Student: The target is a MmcQ/YjbR family DNA-binding protein from Micrococcales.

Target sequence: MAAFDDVRAIALALPETEEREGGWRMRPSWRVVGGAMFAWSRPVTGKDLAWMRERGEDPGDPVLGIRVAGDEAKRELLAAFPRVAFTIPHFDGYASVLLRLPLVDPGLLRELVIDSWLLQARRRTARAWLAEHGLAEE

Starting binder: MKKEQFKEVYKIALEIKGSKKAARLMAKSVAFNAGKSPEELLKILRNNMKEPTEEAEEKAKRIVEIAKR

The predicted pose of the binder on its target:
């Protein structure tokens, strides 16, 4: 299934992106150059991990954070892909979702990372990329 | 996958997911993995489902048949 090398390959193929390795605990993250992260390593520790385990759940390893369009998109993703996607109390009120990366198939990973990048990319860059890849109408 | 196959897969994915965005994600996952064996594709579909009901399994098998045409 998926690993950070797969995320890296997807992310760095997108325009105006960079990888940051020296971030939180030397874990990889990917961001728009001059902008925000759209994919990042986000391990679950401490109180959040205890919270999950009390419910019979496990975050797995590695865990990837991605952005979603808003609360509705977050609820839809969590409901539709409950084995892959999850959240924790620290993410309440944030338009972000956590993924159990080893459970994500390459196709789903590609779509989720691209969708997150589209939310962060400059409007002109996103529009041009979608047009070039035949996705502007979808 | 061909455009017509994708449309057929999307319609079944919509029955499974009930949401256009979730159905699109499922259908695009299928298209990306269409070159994989029927068994591998079925495992991917099962992993991407909410519950392993008999109805969901039958629909997953239909998706695999369409993708492998």
């Amino acid at each position: 299934m998926a690993a950070f090398d797969d995320v890296r390959a997807i992310a760095l193929a997108l325009p105006e992106t960079e990888e940051r390795e020296g971030g939180w605990r030397m874990r990889p993250s990917w961001r728009v150059v001059g902008g925000a992260m759209f994919a990042w390593s986000r391990p679950v520790t401490g109180k959040d991990l205890a919270w999950m385990r009390e419910r019979g759940e496990d975050p797995g390893d590695p865990v990837l954070g991605i952005r979603v369009a808003g609360d509705e998109a977050k609820r839809e993703l969590l409901a539709a892909f409950p084995r892959v996607a999850f959240t924790i109390p620290h993410f309440d009120g944030y338009a972000s979702v956590l993924l159990r990366l080893p459970l994500v198939d390459p196709g789903l990973l590609r779509e989720l990372v691209i969708d997150s990048w589209l939310l962060q990319a400059r409007r002109r860059t996103a529009r041009a990329w979608l047009a070039e890849h035949g996705l502007a109408e979808e | 996958m061909k455009k017509e196959q994708f449309k057929e897969v999307y319609k079944i994915a919509l029955e499974i997911k009930g949401s256009k965005k979730a159905a699109r994600l499922m259908a695009k996952s299928v298209a990306f993995n269409a070159g994989k064996s029927p068994e591998e594709l079925l495992k991917i579909l099962r992993n991407n489902m909410k519950e392993p009901t008999e109805e969901a399994e039958e629909k997953a098998k239909r998706i695999v048949e369409i993708a492998k045409r």

All structures and outcomes here come from comparing computer predictions, not from measurement.

What does K50Q do? The binder's K50 sits in a loop, against target P82.

Tutor: It is predicted to be helpful, and this variant becomes the template. Q50 rests on target A80, a small nonpolar residue that may suit a shorter, uncharged partner.

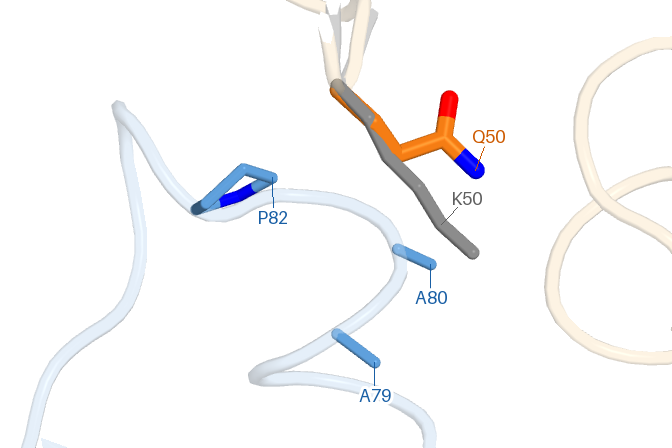
K50Q near target A79, A80 and P82, with the old side chain gray, the new one orange and target residues blue. Only one of the repeated predictions is pictured each time, with dashes for its possible hydrogen bonds; some don't hold up in repeat predictions, and the text doesn't count them.

Student: What about S19Q with R46Q? Loop residue S19 hydrogen-bonds to target E76, while R46, in helix 3, grazes target R83.

Tutor: The pair is predicted to be helpful and joins the template. Q19 lies against target E76 and bonds to its backbone, Q46 still grazes R83, and binder N47 loses its bond to the backbone of target L103. The new backbone bond might explain the gain, but neither edit is isolated.

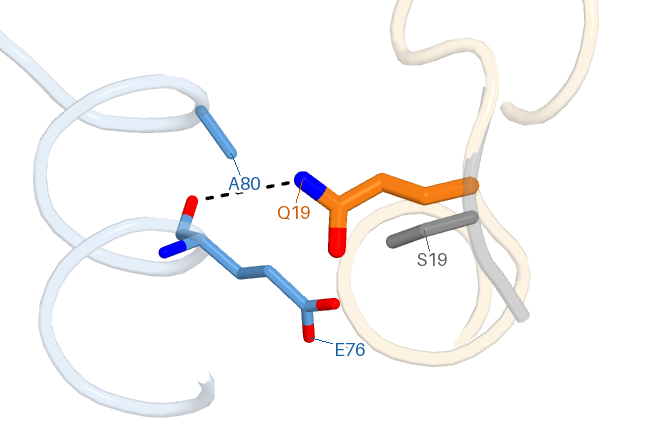
S19Q beside target E76 and A80.

Student: And Q19S with N33Q? Q19 bonds to target E76's backbone, and N33, in helix 2, bonds to target D105.

Tutor: That is predicted to be very harmful. S19 hardly reaches E76. Q33 keeps the D105 bond and adds contact with target P106 and G107. Binder S29 gains contacts nearby, but binder K28 loses its salt bridge to target E111, so the longer glutamine may be shifting helix 2.

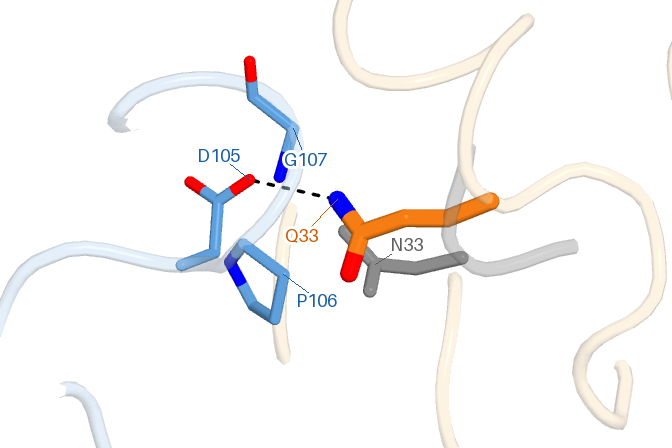
N33Q with target D105, P106 and G107.

Student: Suppose N33Q, at that D105 contact, comes with K21Y? K21, in helix 2, forms a salt bridge with target D115.

Tutor: This too is predicted to be very harmful. Y21 trades the bridge for contact with target A73 and E76, while Q33 holds D105 and touches target G107. Binder L25 loses its contact with target E111 and K28 its bridge, again suggesting a displaced helix.

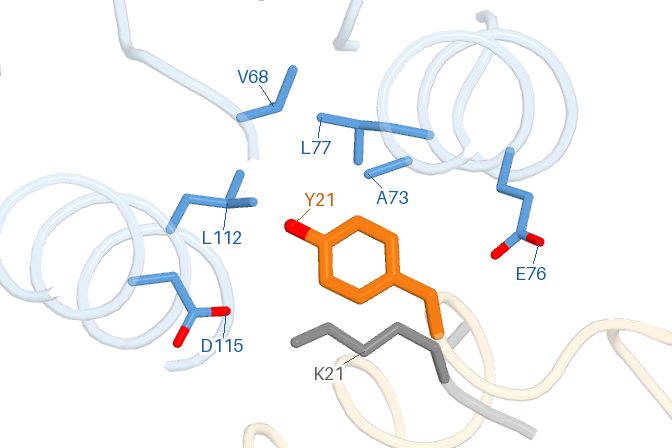
K21Y among target A73, E76, L77 and D115.

Student: How about N48D with Q50Y? N48, in helix 3, touches target F81 and bonds to D105; Q50 rests on target A80 and P82.

Tutor: Together they are predicted to be severely harmful, and the binder can no longer be placed reliably. D48 may repel the target's negative D105, though the bulky tyrosine could contribute.

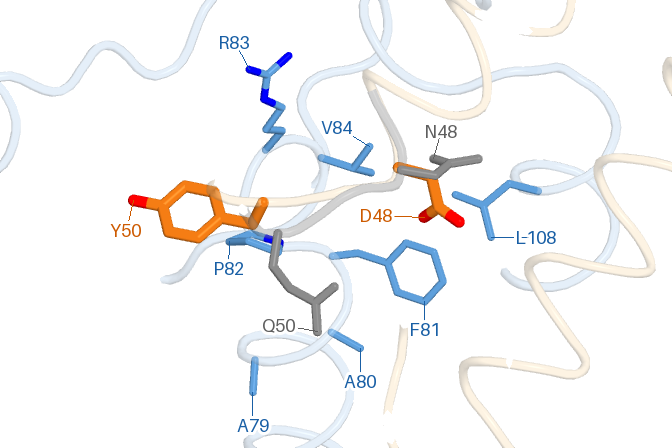
N48D and Q50Y, overlaid on the template's pose, near target A80, F81 and P82.

Student: What does K21Y do alone, replacing the lysine that pairs with target D115?

Tutor: It is predicted to be harmless but no gain, so the template stays. Y21 touches target A73. Binder N47 regains its bond to target L103, perhaps helping offset the lost bridges to D115 and E111. This points to N33Q as the damaging edit in their earlier pairing.

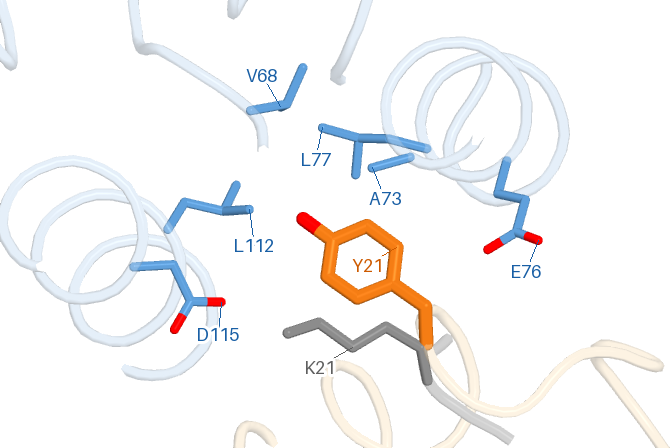
K21Y with target A73, E76, L77 and D115.

Student: And K21Y with Q19S, changing both the bridge to target D115 and the bond to target E76's backbone?

Tutor: This combination is predicted to be helpful and becomes the template. S19 touches E76, Y21 lies across target A73, E76 and L77, and binder R24 bridges to target E111 and D115 as K28 loses its bridge. Since tyrosine alone brings no gain, the smaller serine may give the ring room to settle.

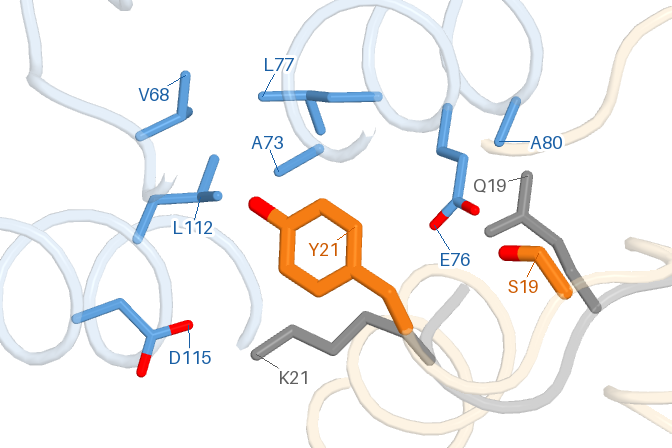
K21Y and Q19S near target A73, E76, L77 and D115.

Student: What of L25P with N33G, both in helix 2? L25 nestles against target F81, L108 and L112, and N33 bonds to target D105.

Tutor: The variant is predicted to be very harmful, with no dependable binding arrangement. Both replacements tend to destabilize helices, and they probably also sacrifice hydrophobic packing and a hydrogen bond.

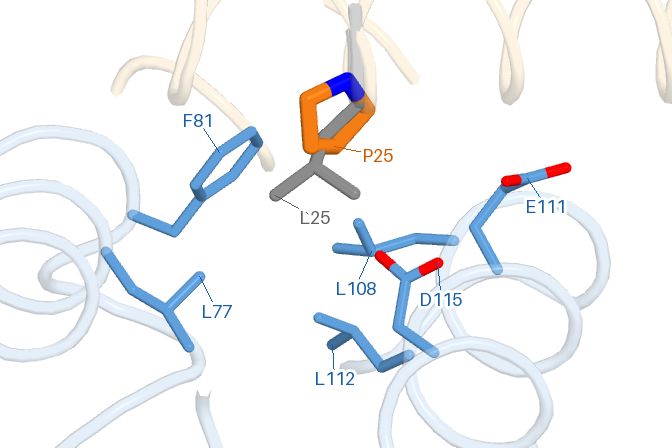
L25P, overlaid on the template's pose, facing target F81, L108 and L112.

Student: How does N48Y fare, where asparagine touches target F81 and bonds to D105?

Tutor: It is predicted to be strongly harmful. Y48 keeps both interactions and adds target L108, but binder K17 loses target F81 and binder Y21 loses target L77. The large ring may wedge other parts of the interface apart.

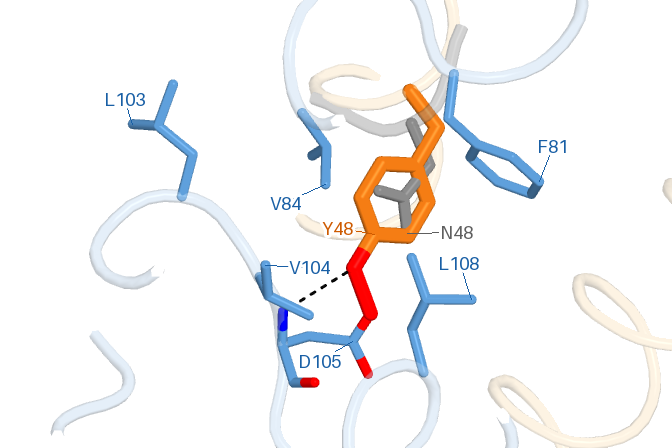
N48Y beside target F81, D105 and L108.

Student: And F32E? In helix 2, F32 covers target P106, G107 and R110.

Tutor: A very harmful effect is predicted, and the binder's position becomes uncertain. Even with R110 nearby, glutamate probably cannot replace a broad nonpolar ring.

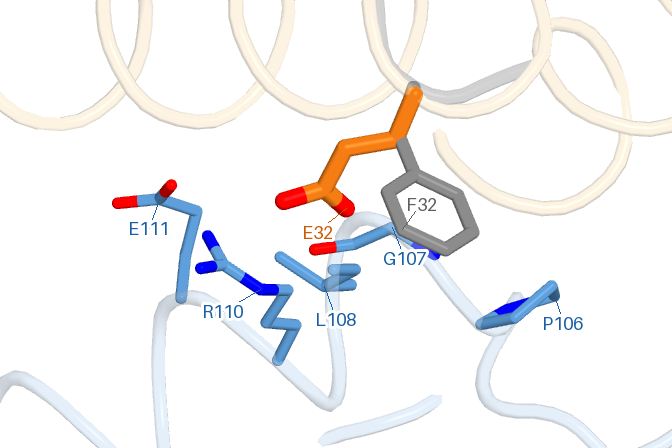
F32E, overlaid on the template's pose, near target P106, G107 and R110.

Student: What about N33D, at the hydrogen bond to target D105?

Tutor: That is predicted to be highly harmful, and no convincing complex emerges. Aspartate has nearly the same shape, but lacks the amide's hydrogen-bond donor and likely repels D105.

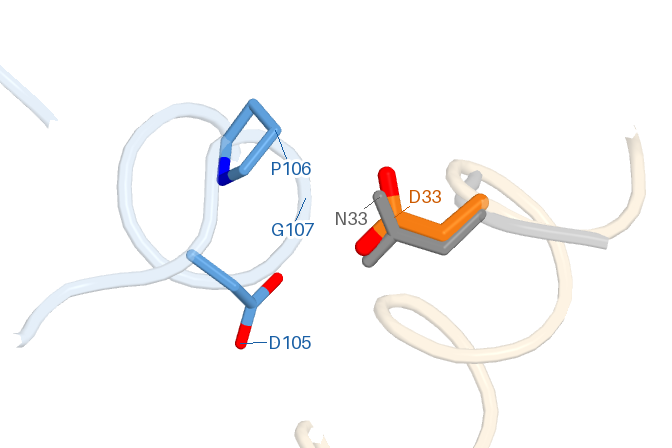
N33D, overlaid on the template's pose, beside target D105, P106 and G107.

Student: And Q46I? Q46, in helix 3, only brushes target R83.

Tutor: It is predicted to be harmful, though less dramatically. I46 makes no lasting target contact, binder N47 loses its bond to target L103, and binder K17 leaves target F81. The effect seems indirect, as this position's own contacts don't explain it.

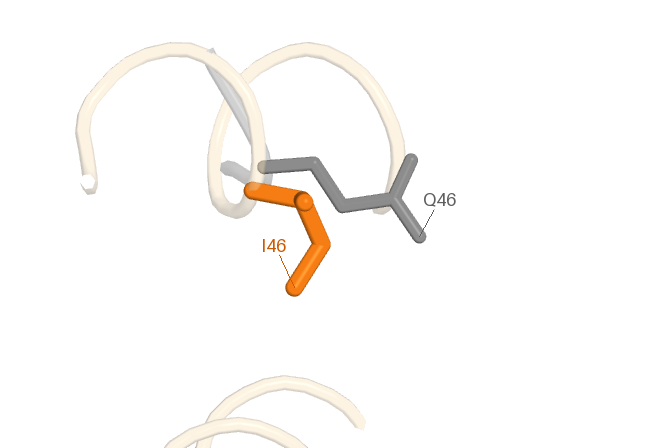
Q46I, with no target residue near enough to draw.

Student: What happens with K17P? K17, in helix 1, lies against target A80 and F81 and bonds to A80's backbone.

Tutor: Proline there is predicted to be very harmful. It has no stable contact with the target, and binder Y21 loses target L77. Proline cannot donate a hydrogen bond and may distort the end of the helix.

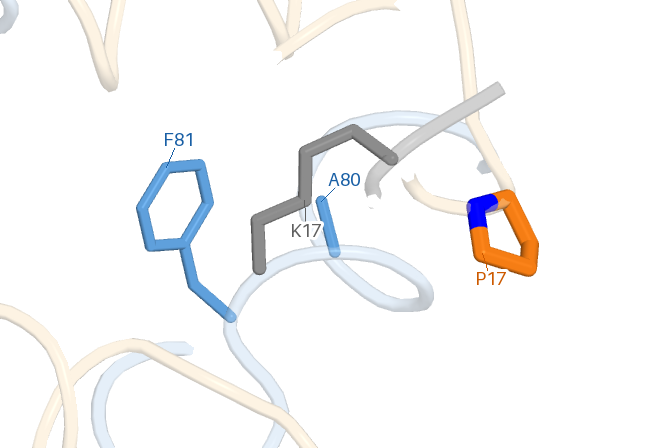
K17P near target A80 and F81.

Student: How about S19N with A22E? S19 touches target E76, and A22, in helix 2, just reaches target A80 and F81.

Tutor: These are predicted to be very harmful, leaving the binder without a reliable placement. Glutamate may force charge into a tight nonpolar space, but its effect cannot be separated from that of S19N.

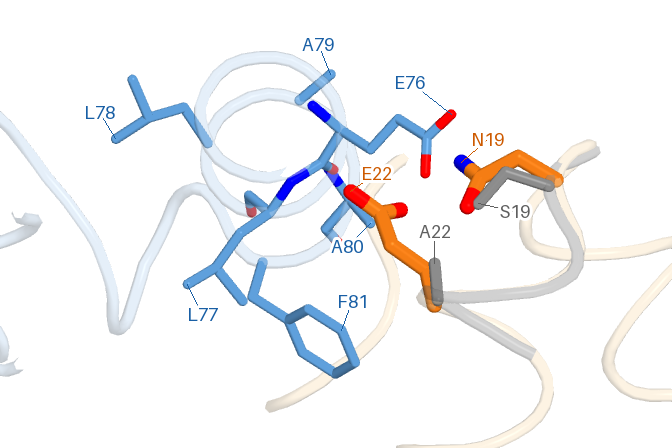
A22E and S19N, overlaid on the template's pose, near target E76, A80 and F81.

Student: And L25R with F32V? L25 meets target F81, L108 and L112, while F32 meets target P106, G107 and R110.

Tutor: The pair is predicted to be severely harmful, with no trustworthy contacts to inspect. Arginine would put charge in a hydrophobic patch, and valine would cover less surface than the ring; either could be responsible.

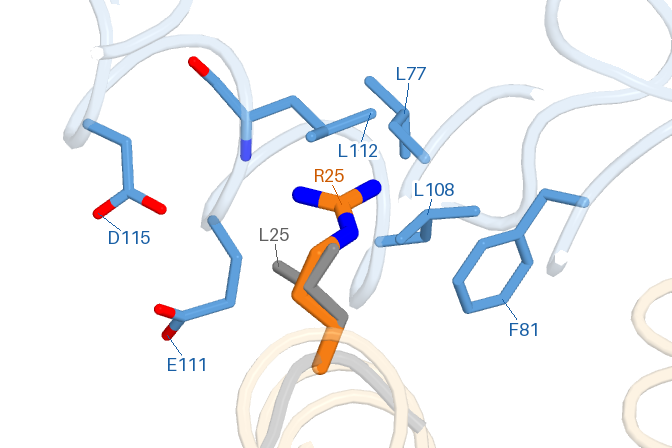
L25R, overlaid on the template's pose, among target F81, L108 and L112.

Student: What about K17D with A22E? K17 engages target A80 and F81, which A22 only skims.

Tutor: They are predicted to be very harmful, and the arrangement of the complex is unclear. Aspartate cannot donate lysine's bond to the A80 backbone, and two added acids may be unwelcome near target E76. Neither edit can be blamed alone.

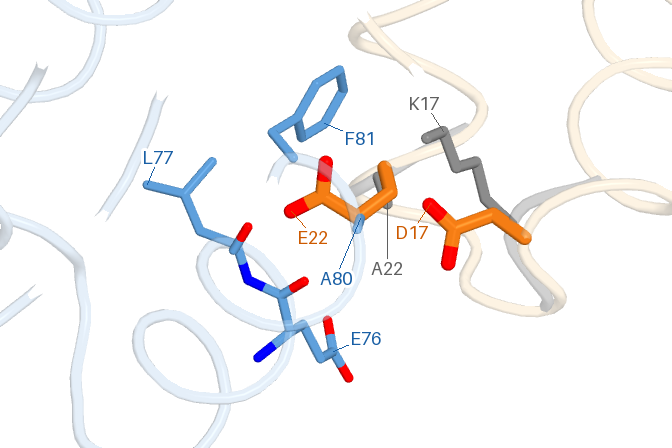
K17D and A22E, overlaid on the template's pose, near target E76, A80 and F81.

Student: And F32Q, replacing the ring on target P106, G107 and R110?

Tutor: It is predicted to be very harmful, again without a well-defined complex. Since neutral glutamine fails as glutamate does, losing the ring's packing is a likelier cause than charge alone.

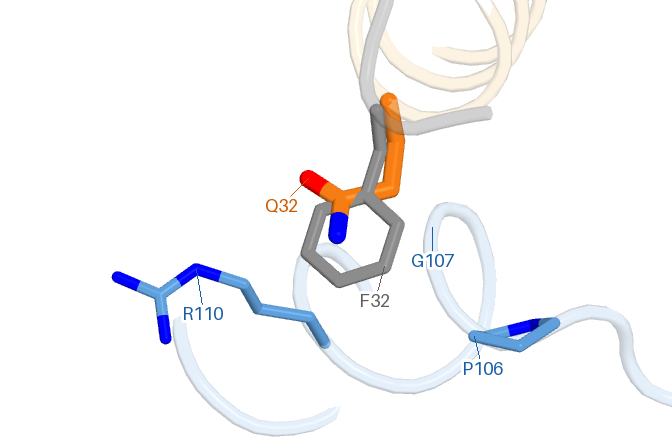
F32Q with target P106, G107 and R110.

Student: Which design comes out best, and what does this target want?

Tutor: The best carries K21Y, R46Q and K50Q, with serine restored at 19. Its predicted interface is confident and far better than the starting one.

Final binder: MKKEQFKEVYKIALEIKGSKYAARLMAKSVAFNAGKSPEELLKILQNNMQEPTEEAEEKAKRIVEIAKR

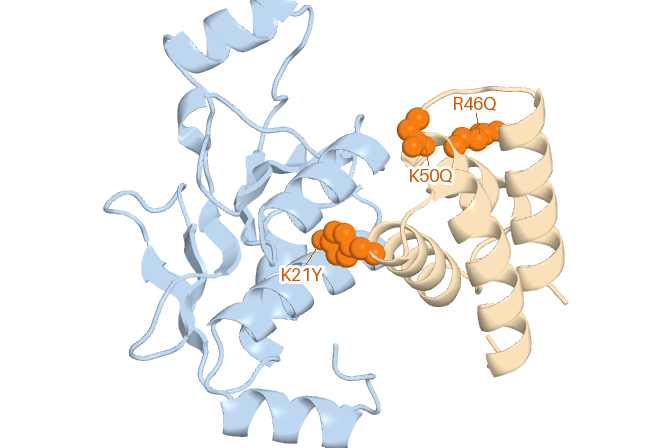
The final complex, with the target pale blue, the binder pale orange and side chains that differ from the start as orange spheres.

The predictions favor nonpolar anchors on binder helix 2: L25 against target F81, L108 and L112, and F32 over target P106, G107 and R110. Around target D105 they favor compact, neutral hydrogen-bond donors, the binder's S29, N33 and N48.

At the edges, they favor binder K17 bonding to target A80's backbone, and Y21 on target A73, E76 and L77 when paired with a small S19. Binder R24 supplies positive charge to target E111, D115 and E138. Glutamine is preferred over lysine at binder position 50 and over isoleucine at 46.

They argue against enlarging binder N33 or N48, placing an acid beside target D105, swapping F32 for a polar side chain, or putting proline at 17. Acid at binder position 22 and proline or arginine at 25 also look unfavorable, though these appear only alongside other edits.